An antibody approaching this site on an ABM domain-containing protein from Pseudomonadota faced two kinds of chemistry at once. Leucines, a methionine, an isoleucine and a tryptophan offered greasy surface, while lysines, glutamates and an arginine lay close by. Covering the first group meant finding a way to live with the charges of the second.

The target sequence: MSDALEKRLLTLVEPTRLEQGAMQYHVHRDRYNLNLFVFYEVWRSKEDLENHLKQPYIQSFLKDRLSYIEGDMEITWLSMASSHPS

The starting antibody Fv: VH: QVQLQESGPGLVKPSETLSLTCTVSGGSVALKTWSWIRQPPGKGLEWIGYIDMFLITKYNPSLKSRVTISVDTAKNQFSLNLNSVTAADTAVYYCARGESLDDDNDPEVLSLDVWGQGTPVTVSS VL: DIVMTQSPLSLPVTPGEPASMSCRSSQSVLRPDGKNFLDWYLQKPGQSPQLLIYLASNRFSGVSDRFSGSGSGTNFTLKISRVEAEDVGVYYCMQHLQTPFTFGPGTKVDIK

Predicted structure:
């Protein structure tokens, strides 16, 4: 199932990066637990993130995500300590 | 402005499922954090769980897997299902909005700024 | 779970005089960036709870300036500078730093 999950997650990357407010959007696979994927995201504003969540391709993923994963997503909110590269 | 109204049956038989709906008016149910809270007769408040803007749910472990919270954007509602009820589940049930009232819109701030009127539910044979 | 306790559980008051109540948490509700994830709610008789104070010390919109909150970490205080009859009810503190969100048992404020 982790390869099917990887495929599904990768479908989100290019459309997200085309959104004006997506400063960074990266999917990583953990080197030790190959069933673990980690997103690193930087959004220009909370409003841009909210607009992202409204997109049909994101809504579709949110509705079916539990068929791919055990448990659920965990969100960590961070303050950027270093400057964002331009 | 935003108003919340709970609805559902006031009497539920033991072992059955309690199903409640909270109707949101004056605003959208989408992209907000919504909580359910209950209050047994003569007792304090117990947080049941929430559903957030990512549709991620968090539940009080005291209710374990008996709880499901969901959102219906077409009806502008969110719902609570509590399975296998017993007399211990008799309470007034409240829905409430979690809101970031902080100036920097901190998404982890979830003060319960709007509450429904509450709906009494009795679990009895 | 973060356990919340409140004292006193019953607080008889005289109109016009100050009142004070406390809330303690079993572990810190201070996020290290300086925010205390502690709110105060009032439940008047026969009503649903209403938000009074958020993040330890901020008055919610429409709340009288007779109410003030203070404290940090594990120890919090709600004060009413001059009690009025409409202040009768049960005051709950709640932490929302971590799930499950937990309420204190309440302080019941009644007129003497």
């Amino acid at each position: 199932m982790s390869d099917a999950l990887e495929k599904r997650l990768l479908t989100l990357v290019e459309p997200t990066r085309l959104e004006q407010g997506a400063m960074q959007y990266h999917v990583h696979r953990d080197r030790y637990n190959l069933n673990l994927f980690v997103f690193y995201e930087v959004w220009r504003s909370k409003e841009d993130l909210e607009n992202h969540l409204k997109q049909p391709y994101i809504q579709s993923f949110l509705k079916d995500r539990l068929s791919y994963i055990e448990g659920d997503m965990e969100i960590t909110w961070l303050s950027m300590a270093s400057s964002h590269p331009s | 402005q935003v108003q919340l109204q709970e609805s559902g049956p006031g009497l539920v038989k033991p072992s059955e499922t309690l199903s409640l709906t909270c109707t949101v008016s004056g605003g959208s149910v989408a992209l907000k954090t919504w909580s359910w809270i209950r209050q047994p007769p003569g007792k304090g408040l117990e947080w049941i769980g929430y559903i957030d803007m990512f549709l991620i749910t968090k539940y009080n472990p005291s209710l374990k897997s008996r709880v499901t919270i969901s959102v219906d954007t077409a009806k502008n509602q969110f719902s609570l299902n509590l399975n296998s009820v017993t007399a211990a589940d008799t309470a007034v049930y409240y829905c409430a909005r979690g809101e970031s009232l902080d100036d920097d819109n901190d998404p982890e701030v979830l003060s319960l700024d709007v509450w429904g009127q509450g709906t009494p539910v009795t679990v009895s044979s | 779970d973060i356990v919340m306790t409140q004292s006193p559980l019953s607080l008889p008051v005289t109109p016009g005089e100050p009142a004070s109540m406390s809330c303690r948490s079993s572990q810190s509700v201070l996020r290290p960036d300086g925010k205390n994830f502690l709110d105060w709610y009032l439940q008047k008789p026969g009503q649903s709870p209403q938000l009074l104070i958020y993040l330890a010390s901020n008055r919610f919109s429409g709340v009288s300036d007779r109410f003030s909150g203070s404290g940090s970490g594990t120890n919090f205080t709600l004060k009413i500078s001059r009690v009025e009859a409409e202040d009768v009810g049960v005051y709950y503190c709640m932490q929302h730093l971590q799930t499950p969100f937990t309420f204190g048992p309440g302080t019941k404020v009644d007129i003497k």

All structures here were computed, and the effects on binding are estimates that have not been tested in the lab. Binder residues carry H: or L: for the heavy or light chain, and unprefixed residues belong to the target. Numbering runs sequentially along each chain, without an antibody scheme. Each design was made from, and compared with, the best one so far, called the baseline.

The first design changed E to Q at position H:108, in CDR-H3, and appeared neutral for predicted binding. The glutamate had rested against W77, whereas the similarly sized but uncharged glutamine found no lasting partner. Neither that contact nor the charge seemed essential in this setting. The starting antibody remained the baseline.

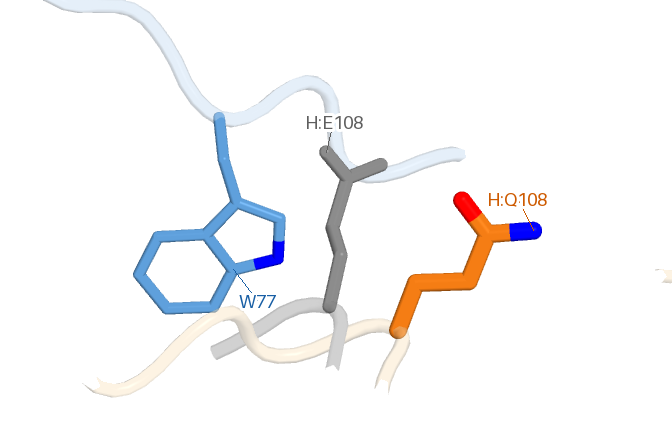
E to Q at position H:108 beside target W77, with the old side chain in gray, the new one in orange and the target's residues in blue. Here and below, any dashes link polar atoms that lie close in one sampled model; the text counts only contacts that most of the models share.

Modeling suggested that, upon changing L to G at position H:31, in CDR-H1, the binder gained affinity. The leucine had lain against E50, L53 and K54 on a target helix, and glycine only grazed E50 and L53. Its neighbors H:S28 and H:A30 now reached K54, though H:K32 came near the like-charged K46. Removing the bulky side chain probably let the loop settle closer to the helix. This became the baseline.

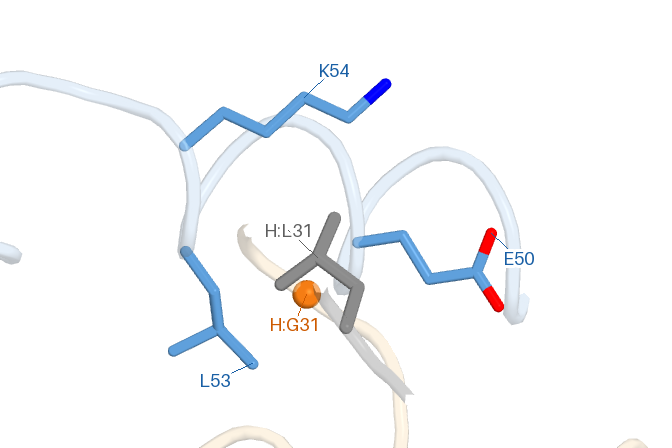
L to G at position H:31, with target E50, L53 and K54.

Within CDR-H3, P to I at position H:107 was predicted to strengthen binding. Proline had touched only W77. Isoleucine kept that contact and also reached K46, whose long carbon stem can accept a hydrophobic partner, and H:K32 no longer sat near K46's charge. The extra reach and the eased repulsion may both have helped. The isoleucine joined H:G31 in the baseline.

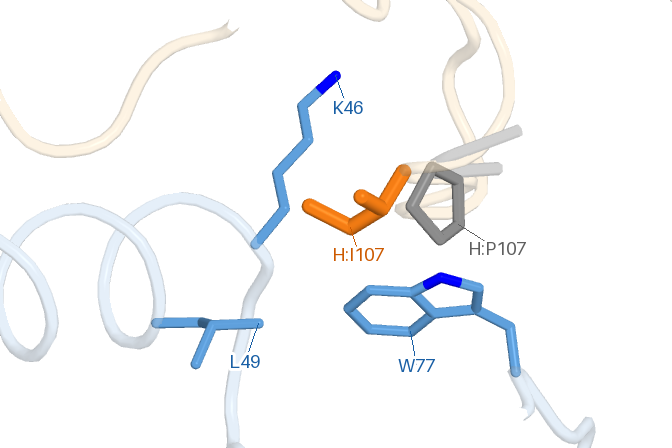
P to I at position H:107, with target K46, L49 and W77.

When it came to L to Y at position H:55, in CDR-H2, predicted binding stayed about where it was. Leucine had packed against L62 while its backbone hydrogen-bonded to R65. Tyrosine preserved both, added packing against Q59 and K63, and hydrogen-bonded to Q59. These additions brought no clear return, perhaps because exposed polar side chains are already well served by water. The baseline kept its leucine.

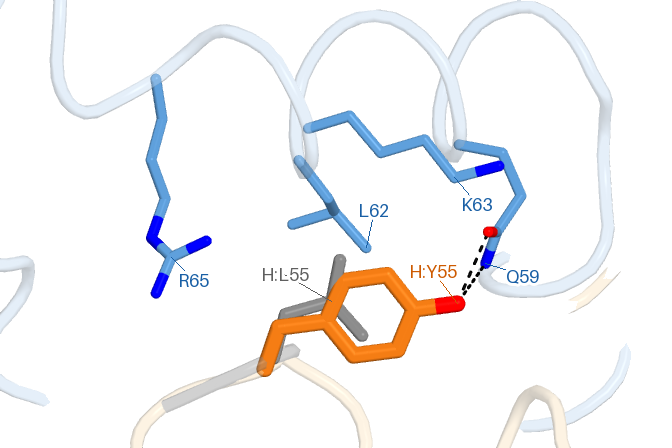
L to Y at position H:55, with target Q59, L62, K63 and R65.

If S was changed to D at position H:100, in CDR-H3, the binder was expected to bind far worse. The serine's backbone had hydrogen-bonded to K46. An acid near a lysine sounds attractive, but the aspartate hardly met K46 and the bond disappeared. H:E108 also left W77, while framework residue H:T73 picked up Q59. The loop apparently depended on local geometry that aspartate disturbed, and serine stayed.

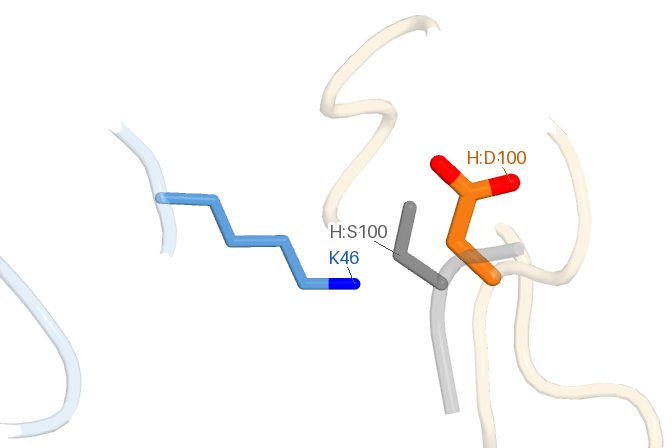
S to D at position H:100, with target K46.

Introduced together, I to V at position H:56, N to P at position H:105 and I to T at position H:107 impaired predicted binding. The shorter valine held M73 but lost I75. Asparagine had lain against S45 and K46 and hydrogen-bonded to the K46 backbone, whereas proline, which cannot donate such a bond, sat against W77. Threonine lost K46 and only skimmed W77. H:D106 gained contact with W77, and H:K32 came off E50. Loosening the hold on K46 was a plausible cost, but no single change could be blamed, and none was kept.

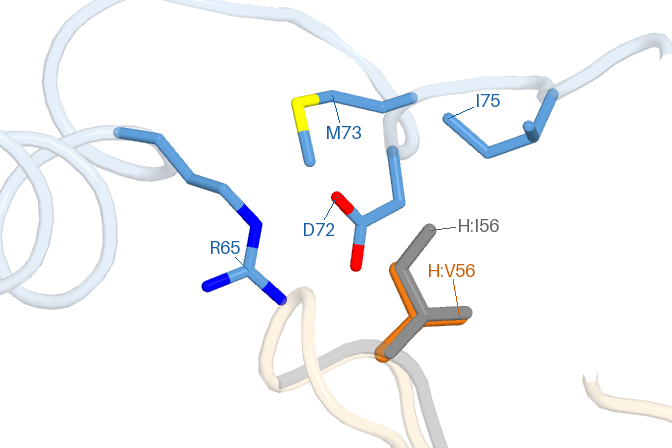
I to V at position H:56, with target R65, D72, M73 and I75.

In the models, G to E at position H:31 appeared to compromise binding severely. Where glycine had only brushed the helix, glutamate pressed against E50 and K54 and formed a salt bridge with K54. That also put its charge beside the acidic E50. H:S28 lost K54, and H:K32 left E50 and again approached K46, although H:E99 moved away from E50's like charge. Renewed bulk and repulsion probably outweighed the salt bridge. Glycine remained.

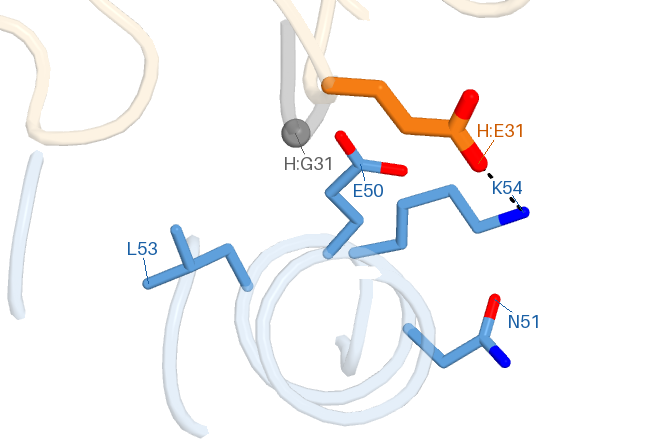
G to E at position H:31, with target E50, N51, L53 and K54.

Upon changing E to R at position H:108, the binder lost affinity in the modeling. Arginine traded the glutamate's contact with W77 for a hydrogen bond to the I75 backbone. Meanwhile H:I107 slipped off K46 and H:K32 off E50. Since glutamine had earlier given up W77 without penalty, these knock-on losses were the likelier explanation. The baseline stood.

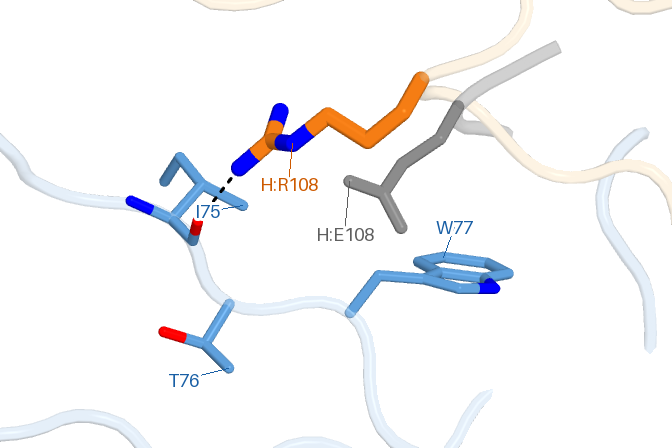
E to R at position H:108, with target I75, T76 and W77.

Across CDR-H1 and CDR-H2, G to E at position H:31, L to N at position H:55 and I to V at position H:56 were predicted to weaken binding greatly. The glutamate again bridged to K54 while sitting near E50, and H:S28 again lost K54. The polar asparagine kept the backbone bond to R65 but gave up L62, and valine let go of I75. The glutamate had been very damaging alone, so this result said little about the other two changes. All were dropped.

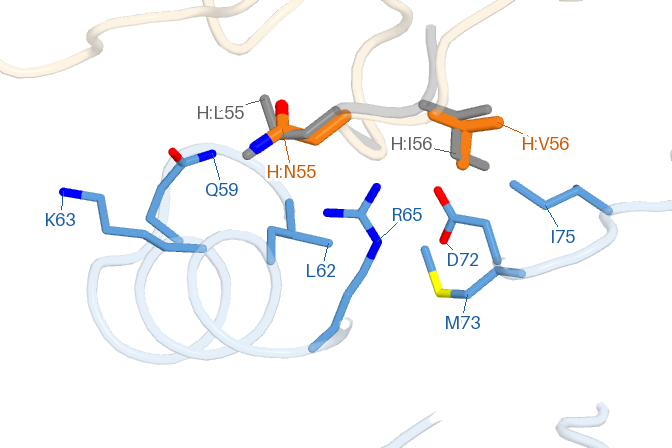
L to N at position H:55 and I to V at position H:56, with target Q59, L62, K63, R65, M73 and I75.

As for E to D at position H:108, predicted binding got worse. Aspartate kept the charge but, one carbon shorter, made no steady contact with W77 or anything else on the target. H:I56 lost I75 and H:I107 lost K46, while H:T73 gained Q59. Given the results with glutamine and arginine, a glutamate-sized side chain seemed to matter more than charge, possibly by keeping its neighbor in place. Glutamate was retained.

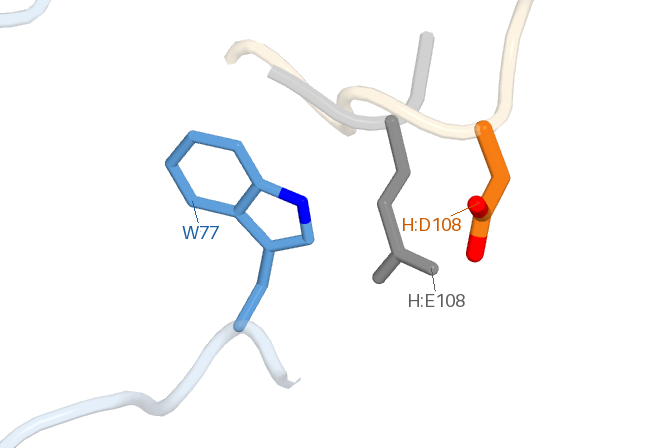
E to D at position H:108, with target W77.

If G to A at position H:31, N to D at position H:105 and F to L at position L:37 were made together, the binder was expected to bind about equally well. Alanine's methyl group turned a glancing contact into packing against E50 and K54, though H:K32 came off E50. Aspartate stayed against K46 but lost S45 and the bond to the K46 backbone, which its charged side chain could not donate. Position L:37, in CDR-L1, had no steady target contact before or after. Gains and losses may have canceled, and the baseline was unchanged.

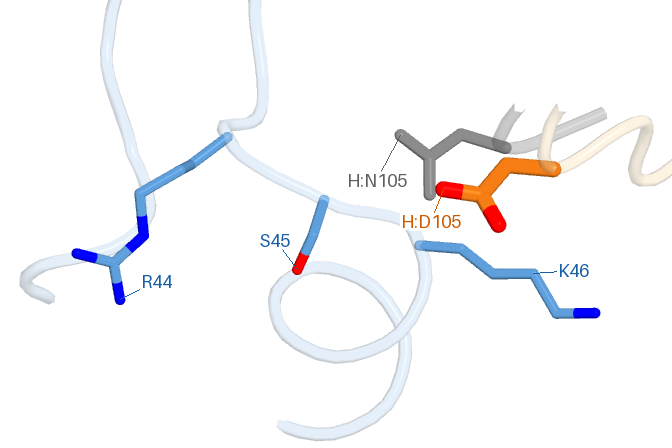
N to D at position H:105, with target R44, S45 and K46.

On its own, I to M at position H:56 had essentially no effect on predicted binding. Methionine covered M73 and I75 just as isoleucine had, suggesting that this greasy patch accepted either a branched or a flexible hydrophobic chain. Isoleucine stayed in the baseline.

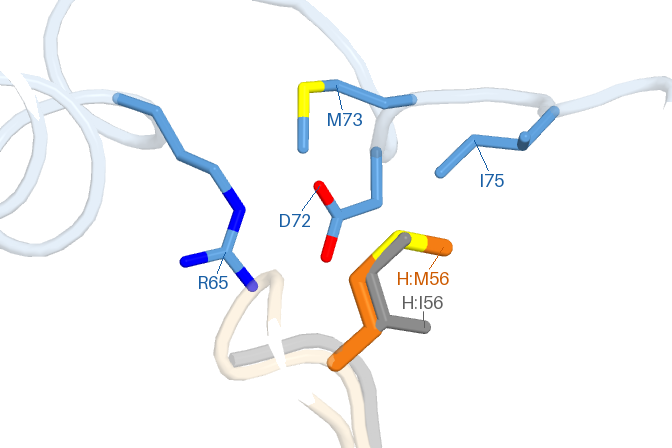
I to M at position H:56, with target R65, D72, M73 and I75.

Together, A to R at position H:30, L to M at position H:55 and I to V at position H:56 appeared to compromise predicted binding badly. The original residues had touched K54, L62 and R65, and M73 and I75, respectively, but the new complex could not be modeled reliably enough to read its contacts. A long, positive arginine beside K54 was one suspect, though the cause remained unresolved. None of these changes was carried forward.

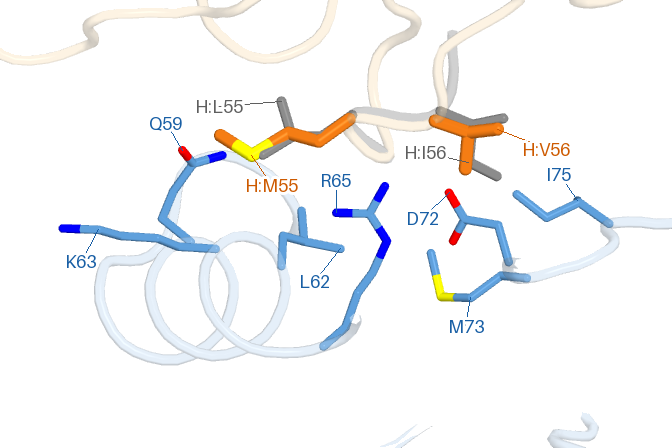
L to M at position H:55 and I to V at position H:56, with target Q59, L62, K63, R65, M73 and I75.

Modeling suggested that, with G to A at position H:31, L to I at position H:55 and I to L at position H:107, the binder gained affinity. Alanine now nestled against E50, L53 and K54, the leucine's original partners, with much less bulk. H:S28 and H:A30 released K54, and H:K32 no longer packed against E50. H:I55 preserved the L62 contact and the backbone bond to R65, and H:L107 still spanned K46 and W77. Subtly better shape matching may explain the gain, but the credit could not be divided. All three changes entered the baseline.

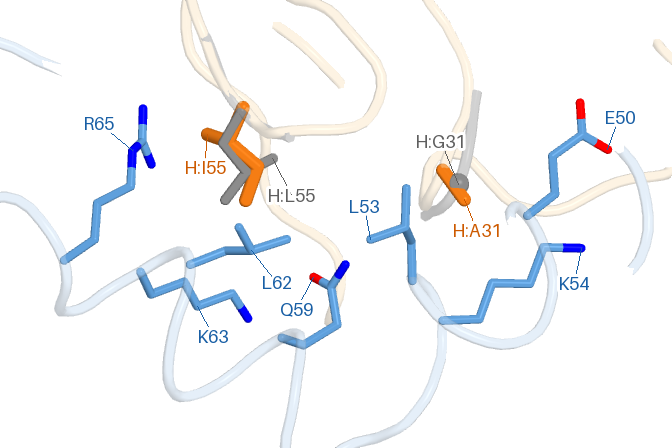
L to I at position H:55 and G to A at position H:31, with target E50, L53, K54, L62 and R65.

In CDR-H2, F to T at position H:54 was predicted to weaken binding sharply. The phenylalanine ring had stretched across L53, M73, I75 and W77, linking the helix to the neighboring hydrophobic patch. The small, polar threonine reached only L53 and I75. H:I56 regained contact with I75, but that apparently could not replace the ring's coverage. Phenylalanine stayed.

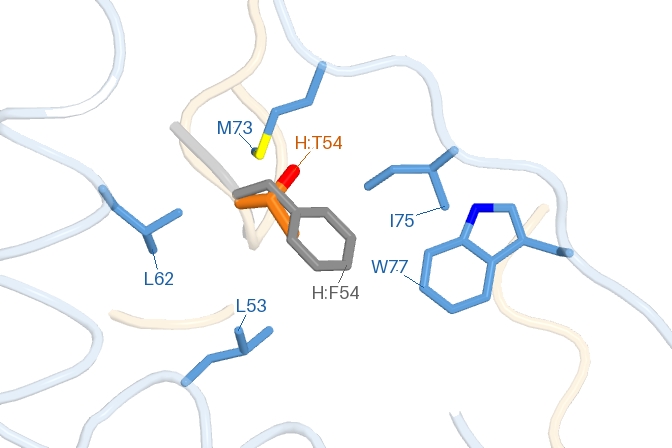
F to T at position H:54, with target L53, L62, M73, I75 and W77.

With F to L at position H:54, L to R at position H:101 and L to N at position H:107, predicted binding got worse. Leucine, though hydrophobic, missed M73 and W77 just as threonine had. Position H:101 made no steady contact in either form, and H:N107 kept W77 but lost K46. H:S100 also lost its hydrogen bonds to K46, and H:M53 left E50 as H:K32 settled against it. Both the missing ring and the looser grip on K46 may have contributed. The baseline held.

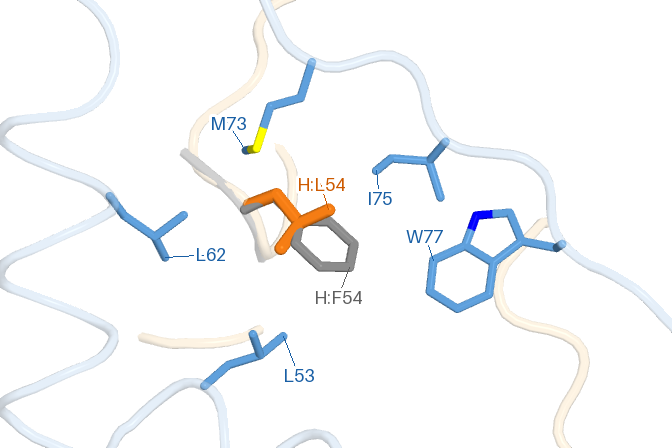
F to L at position H:54, with target L53, L62, M73, I75 and W77.

The best design overall therefore differed from the start by L to A at position H:31, L to I at position H:55 and P to L at position H:107. It was predicted to bind far better than the starting antibody, with a confidently modeled interface.

Its sequence: VH: QVQLQESGPGLVKPSETLSLTCTVSGGSVAAKTWSWIRQPPGKGLEWIGYIDMFIITKYNPSLKSRVTISVDTAKNQFSLNLNSVTAADTAVYYCARGESLDDDNDLEVLSLDVWGQGTPVTVSS VL: DIVMTQSPLSLPVTPGEPASMSCRSSQSVLRPDGKNFLDWYLQKPGQSPQLLIYLASNRFSGVSDRFSGSGSGTNFTLKISRVEAEDVGVYYCMQHLQTPFTFGPGTKVDIK

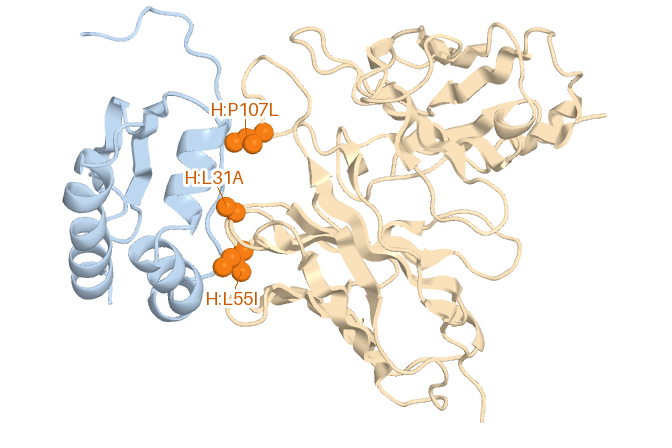
The final complex, with the target in pale blue, the binder in pale orange and the side chains that differ from the start as orange spheres.

The predictions favored a heavy-chain interface built around a hydrophobic center. The aromatic H:F54 covered L53, M73, I75 and W77, with H:M53 beside it on L49, E50 and L53. Position H:56 suited isoleucine or methionine against M73. Valine there appeared only in designs predicted to bind worse, but was never tried alone. Position H:55 bonded to R65 through its backbone and tolerated leucine, isoleucine or tyrosine against L62.

At the charged rim, the models preferred glycine or alanine at H:31, next to the salt bridge from H:K32 to E50. K46 was held by hydrogen bonds from H:S100, H:D102 and H:N105, and by a leucine or isoleucine at H:107 that also reached W77. Position H:108 did best with glutamate, or glutamine in the starting background. The predictions argued against bulk or an acid at H:31, aspartate at H:100, aspartate or arginine at H:108, and shrinking the ring at H:54. New salt bridges and hydrogen bonds did not help when the surrounding fit was lost.